# Fitting a minibinder to a DsbA family protein from Streptomyces bluensis

The site on this DsbA family protein posed a mixed chemical problem: exposed isoleucine and leucine side chains lay among aspartates and glutamates. A binder had to cover the greasy surface without burying those charges unpaired.

Target sequence: MSDSSPARPAAVVLDVWCELQCPDCRSALADLSALRARYGDRLEVRLRHFPLEKHKHAFAAAQAAEEAAEQGKAWPYVEAVLGRVEELGREGEPLLIDVARELGLDAGEFDTALIDGRHILIVDADQAEGKAIGVTGTPTYVIGGERLDGGKSQEGLRERIEEIADRLLAEGASGS

Starting 70-residue minibinder: QLTREERRLAGMRRQAERYRELARRAGGGDFDPDRFSLVDINSQEALLEFLREAARFLKAHNPDWRPRRQ

Predicted structure:
């Protein structure tokens, strides 16, 4: 009888350097959703912040995504904001608050979190780590030590990510 | 009521003080947490610089350290 205990911690990590005012990150959502659905808790998809200087609301949106994660709705929030990327560019922080409210999050705490600096250093740390490994644009994927650039095309990237994930999961199952 | 900018500065001062205390508890090294007394607390840029200095110290002191919400 197989073990039906709570799901294992994620065995393979996919880091995605991303920012929420980036249309190419929006284009990546379908693949990220499919990867999460295919692997469940065997693949941890981590959003790593990389706000681009040219997108004036990207930093605030990164802080907002961190607050949504603290309130338990990280990916619904990221998906909702990226789905409205042009509106984010026009509206800025009011959009970020509206999305939080639409998802049933604590909008008062959200507004406070966007201004009190509690998430600044987390965003900074992700951006610094991305720069250290050669990230120059978004989205950029890292899995199994391989960096994959999705900023111009998503073609073949999901397939490559799956190949690496399957290999790592097979290696983990063999106990190596 | 405080303006949004005033709330931002007040929040950033609280974060800087929190990191000052974390750095003080870690002790040692090239970073002096008492430098906060010299920071222009009406400047977001100066507060942010202090926050980043403190974080660099904390990470250097403990490579596994990461900023956390709590």

Every structure and outcome here was computed, and none was measured. All substitutions were made in the binder, and each candidate was compared with the incumbent, the best design up to that point.

## Gln15 to Thr

Gln15, in the binder's first helix, rested against the target's Gly117 and Arg118. Of the two designs, the incumbent was predicted to be the better binder. The Thr variant had no reliable docked arrangement, so its contacts could not explain the loss.

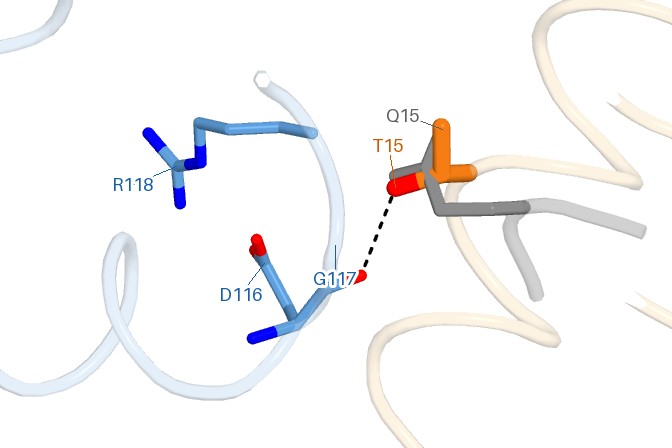
Gln15 to Thr near Asp116, Gly117 and Arg118, with the old side chain gray, the new one orange and target residues blue. Dashes in these pictures mark polar contacts in a single prediction; some don't hold up in repeat predictions, and the text doesn't count them.

## Tyr19 to Leu and Lys59 to Glu

Tyr19 in the first helix lay against the target's Leu121, and Lys59 in the second formed a salt bridge with its Glu129. This pair probably left predicted binding about as tight as before, and the incumbent stayed. Leu19 still covered Leu121, while Glu59 found no lasting partner. The Lys59 bridge may have been dispensable, although a new hydrogen bond from binder Arg8 to the target's Leu114 backbone could have compensated.

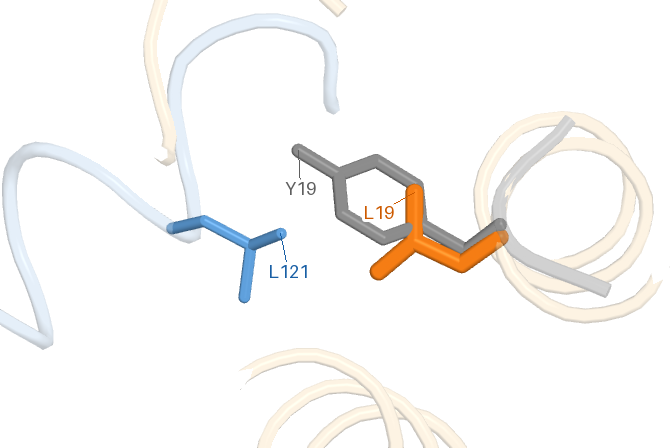
Tyr19 to Leu beside the target's Leu121.

## Asn62 to Asp

Asn62, in the loop after the second helix, had no persistent target contact. When Asp was introduced, predicted binding improved greatly, and this candidate became the incumbent. Asp62 made no persistent contact either, so the interface offered no explanation. The carboxylate might have steadied the end of the helix or the loop beyond it.

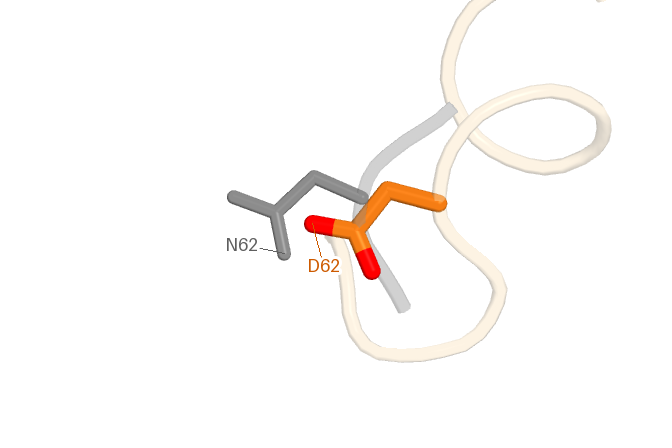
Asn62 to Asp, with no target residue close enough to draw.

## Met12 to Phe and Gln15 to Thr

Met12, in the first helix, leaned on the target's Asp116, and their backbones shared a hydrogen bond. Gln15 still met Gly117 and Arg118. These substitutions were expected to weaken the complex severely and were discarded. No dependable pose emerged. A rigid ring might have crowded this close approach, but its effect could not be separated from that of Thr15.

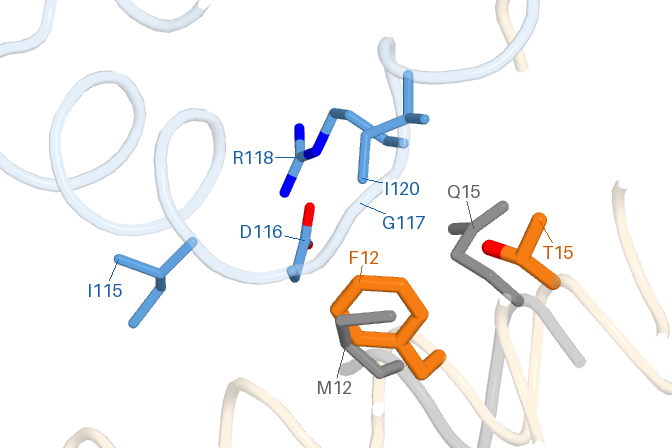
Met12 to Phe and Gln15 to Thr near target residues Ile115 to Arg118 and Ile120.

## Gln15 to Thr and Ala54 to Val

Gln15 lay against the target's Gly117 and Arg118, while Ala54 in the second helix had no regular target contact. With both replaced, binding was expected to increase greatly, and the candidate became the incumbent.

Thr15 hydrogen-bonded to the backbone of the target's Asp116, whereas Val54 stayed off the interface. The binder shifted, bringing its Gln44 onto Ile120 and its Leu47 onto Gly117 and Ile120, while its Arg66 lost a bridge to Glu129. Thr15 had appeared in two losing candidates, so its fit apparently depended on context. Val54 may have adjusted the helix packing, but it was never tested alone.

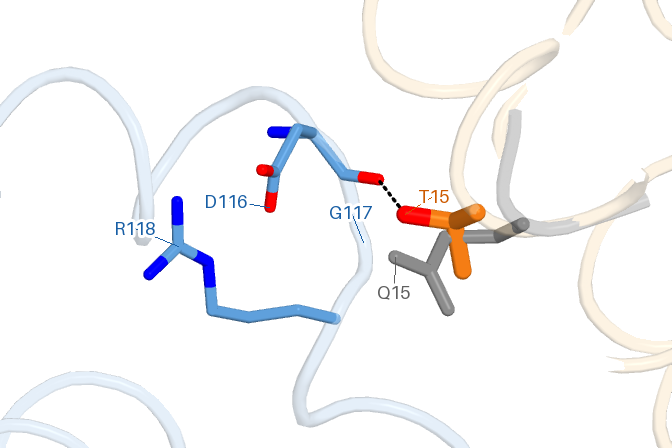
Gln15 to Thr beside the target's Asp116, Gly117 and Arg118.

## Arg7 to Tyr and Met12 to Tyr

Arg7, in the first helix, paired with the target's Asp111 and lay across Ile115, while Met12 touched Asp116. Between this candidate and the incumbent, the prediction favored the incumbent by a wide margin. Tyr7 lost the salt bridge and only grazed Ile115. Tyr12 reached Asp116, Gly117 and Ile120, but binder Gln44 left Ile120. Lost charge pairing, aromatic crowding or both could have been responsible.

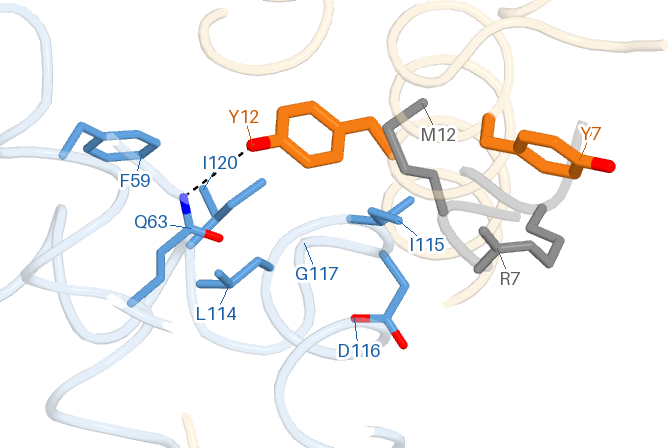
Arg7 to Tyr and Met12 to Tyr, with target residues including Ile115, Asp116, Gly117 and Ile120.

## Arg52 to Ser

Arg52, in the second helix, formed a salt bridge with the target's Asp124. Ser probably left the modelled binder holding less tightly, and it was dropped. Short and neutral, it merely brushed Leu121 and Asp124. A new bridge from binder Arg68 to the target's Asp126 apparently did not make up for the lost pairing.

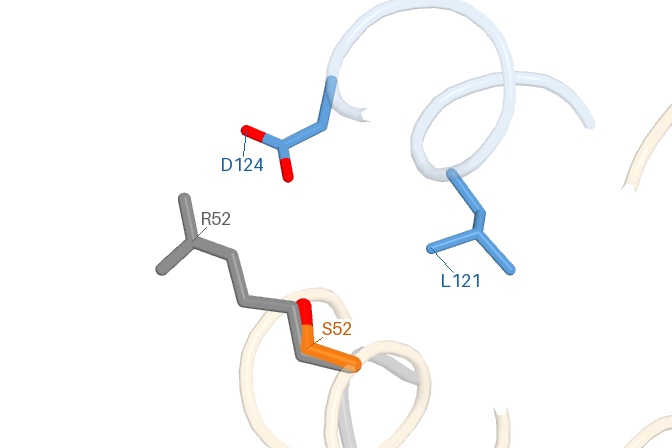
Arg52 to Ser near the target's Leu121 and Asp124.

## Arg8 to Asn

Arg8, in the first helix, packed against the target's Ile115. When Asn went in, predicted binding declined sharply, so Arg stayed. Asn8 still touched Ile115, but binder Arg7 lost both Asp111 and Ile115, and Leu47 left Ile120. Arginine's long side chain may have helped seat the helix, and asparagine is also a poorer helix former.

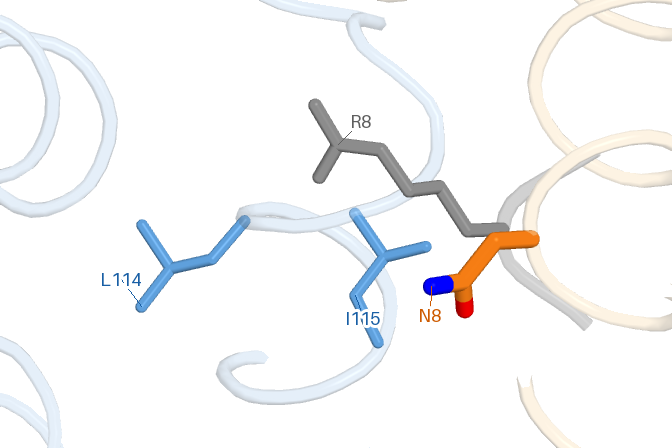
Arg8 to Asn near the target's Leu114 and Ile115.

## Met12 to Leu

Met12 rested on the target's Asp116. Leu was expected to leave the complex essentially unchanged, and the incumbent was retained. Leu12 kept that contact, while binder Arg7 slipped off Ile115 and Arg68 gained a bridge to Asp126. A similarly sized aliphatic side chain seemed to be an adequate replacement.

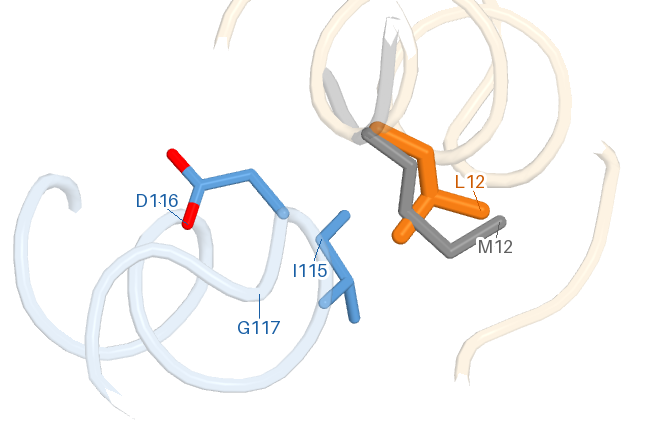
Met12 to Leu near the target's Ile115, Asp116 and Gly117.

## Leu48 to Arg

Leu48, in the second helix, contacted the target's Ile120 and Asp124. With Arg there, binding was expected to decrease relative to the incumbent, which stayed. Arg48 touched the target's Phe59 and Ile120 and formed a salt bridge with Asp124. However, binder Arg7, Leu47 and Trp65 lost their packing on Ile115, Gly117 and Leu121, respectively. The new bridge probably came at the cost of a snug fit elsewhere.

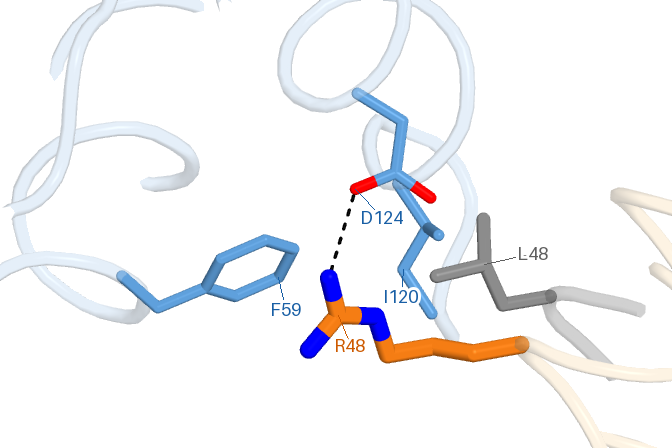
Leu48 to Arg among the target's Phe59, Ile120 and Asp124.

## Leu48 to Gln and Arg68 to Gln

Leu48 lay against the target's Ile120 and Asp124, and Arg68 in the binder's tail paired with Glu66. Of the two designs, the incumbent was computed to bind better. Gln48 kept only Ile120, and Gln68 gave up the bridge, just skimming Ile122. The result fitted a preference for a nonpolar residue at position 48, though the lost charge pair could also have accounted for it.

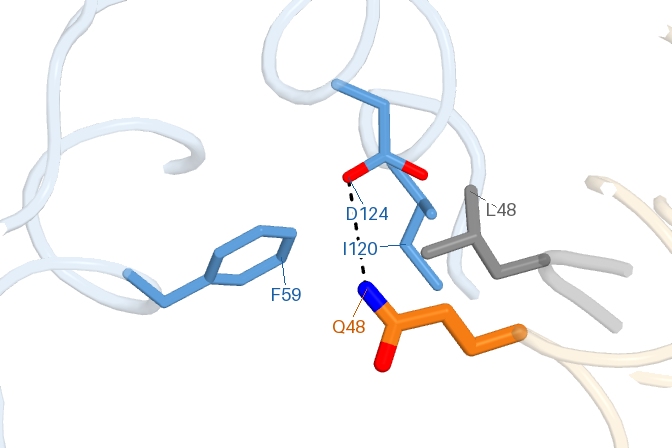
Leu48 to Gln among the target's Phe59, Ile120 and Asp124.

## Tyr19 to Trp and Leu47 to Phe

Tyr19 covered the target's Leu121, and Leu47 in the second helix covered Gly117 and Ile120. This pair probably made modelled binding much looser, and it was set aside. Both new rings kept those partners, but binder Met12, Leu48 and Trp65 lost contact with Asp116, Ile120 and Leu121, respectively. Either larger side chain could have held its neighbors off the surface.

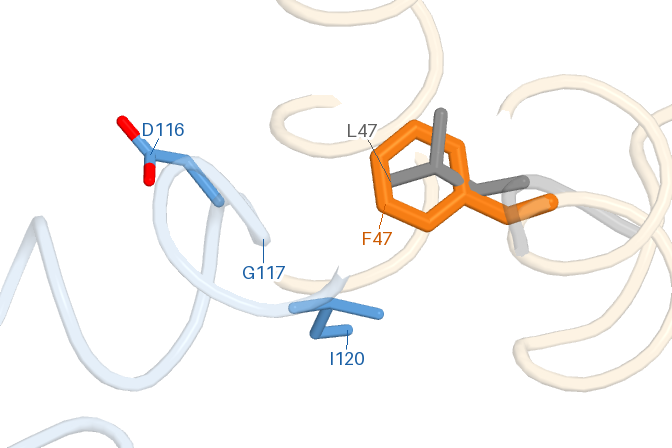
Leu47 to Phe near the target's Asp116, Gly117 and Ile120.

## Ala26 to Leu and Leu51 to Phe

Ala26, late in the first helix, had no sustained target contact, while Leu51 in the second spanned the target's Ile120 and Leu121. When both were changed, predicted binding fell steeply, and the incumbent stood. Leu26 remained off the interface, and Phe51 traded Ile120 for Gly117. The binder moved, taking Gln44 and Leu47 off Ile120. The ring may have fitted poorly, or Leu26 may have disturbed the fold.

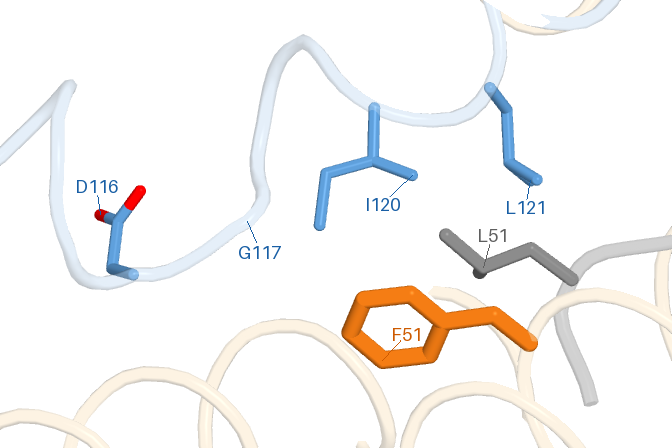
Leu51 to Phe near the target's Asp116, Gly117, Ile120 and Leu121.

## Met12 to Leu and Phe57 to Tyr

Met12 touched the target's Asp116, whereas Phe57 in the second helix made no stable target contact. The pair was expected to weaken the complex and was not kept. Leu12 still met Asp116 and Tyr57 stayed away from the target, but binder Gln44 and Leu47 lost their contacts around Ile120. Since Leu12 alone had been neutral, Tyr57 was the likelier cause, perhaps because its hydroxyl upset internal packing.

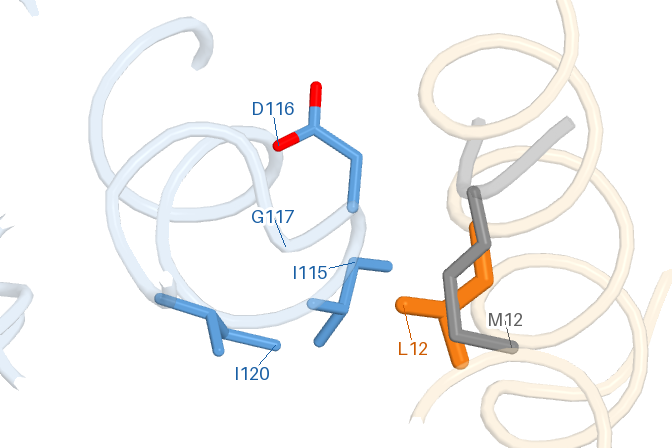
Met12 to Leu near the target's Ile115, Asp116, Gly117 and Ile120.

## Arg4 to Asp and Pro67 to Ile

Arg4, in the first helix, bridged the target's Glu93 and Asp111 and touched Ile115. Pro67, in the tail, sat against Leu121, Ile122 and Ala125. With both substituted, binding was expected to drop far below that of the incumbent, which remained. No trustworthy pose was obtained. Charge repulsion from Asp4 and a floppier tail without proline were both plausible causes.

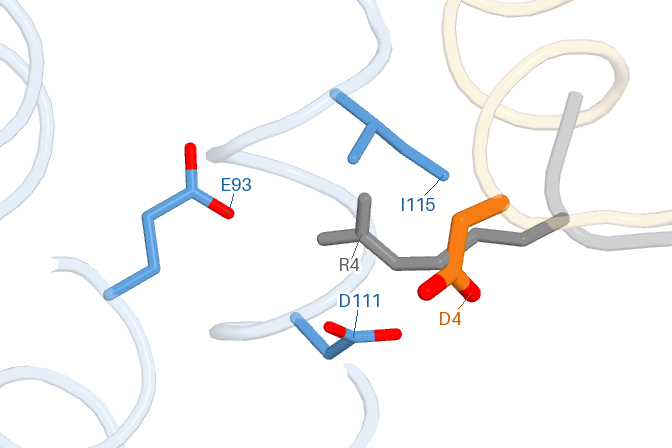
Arg4 to Asp, overlaid on the earlier design's pose, near the target's Glu93, Asp111 and Ile115.

## Arg18 to Thr

Arg18, in the first helix, made only glancing contact with the target's Arg118. Neither design was predicted to be the better binder, so the incumbent stayed. Thr18 had no consistent contact, suggesting that this peripheral position contributed little.

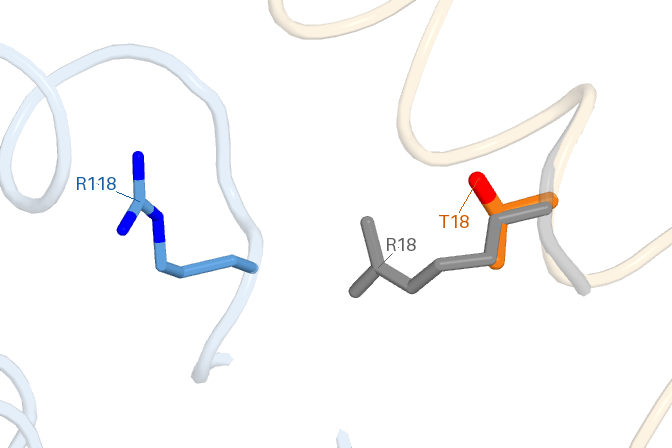
Arg18 to Thr near the target's Arg118.

## The final design and what this target wants

The best design carried Gln15 to Thr, Ala54 to Val and Asn62 to Asp. It was predicted to bind far better than the start, with a confidently modelled interface.

Final sequence: QLTREERRLAGMRRTAERYRELARRAGGGDFDPDRFSLVDINSQEALLEFLREVARFLKAHDPDWRPRRQ

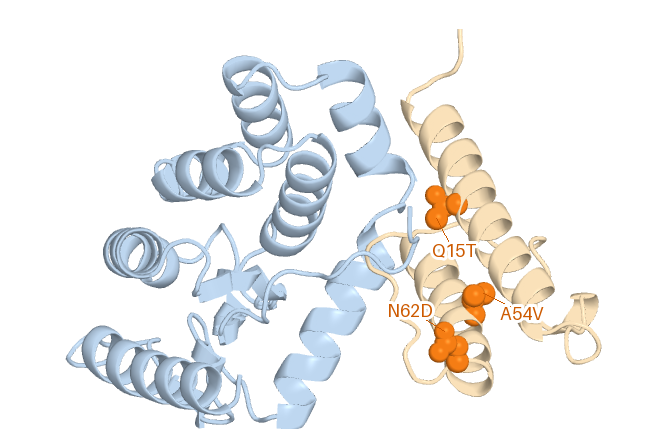
The final complex, with the target pale blue, the binder pale orange and the substituted side chains as orange spheres.

The predictions favored arginines at binder positions 4, 7 and 8, which covered the target's Ile115, with the first two pairing with nearby acids. They also favored Arg52 opposite Asp124. The target's Ile120 and Leu121 suited nonpolar cover from leucines at 47, 48 and 51, supported by Tyr19, Ala55, Trp65 and Pro67. Near the target's Asp116, Met or Leu served at position 12, and Thr15 supplied a hydrogen bond to the backbone in the design that also held Val54 and Asp62. Those two and Phe57 were worth keeping despite lying off the interface.

The predictions argued against shortening Arg8 or Arg52 and against polar residues at 48, even one offering a salt bridge. Aromatic rings at 12, 47 and 51 and an acid at 4 also looked risky, although each was seen only alongside another substitution.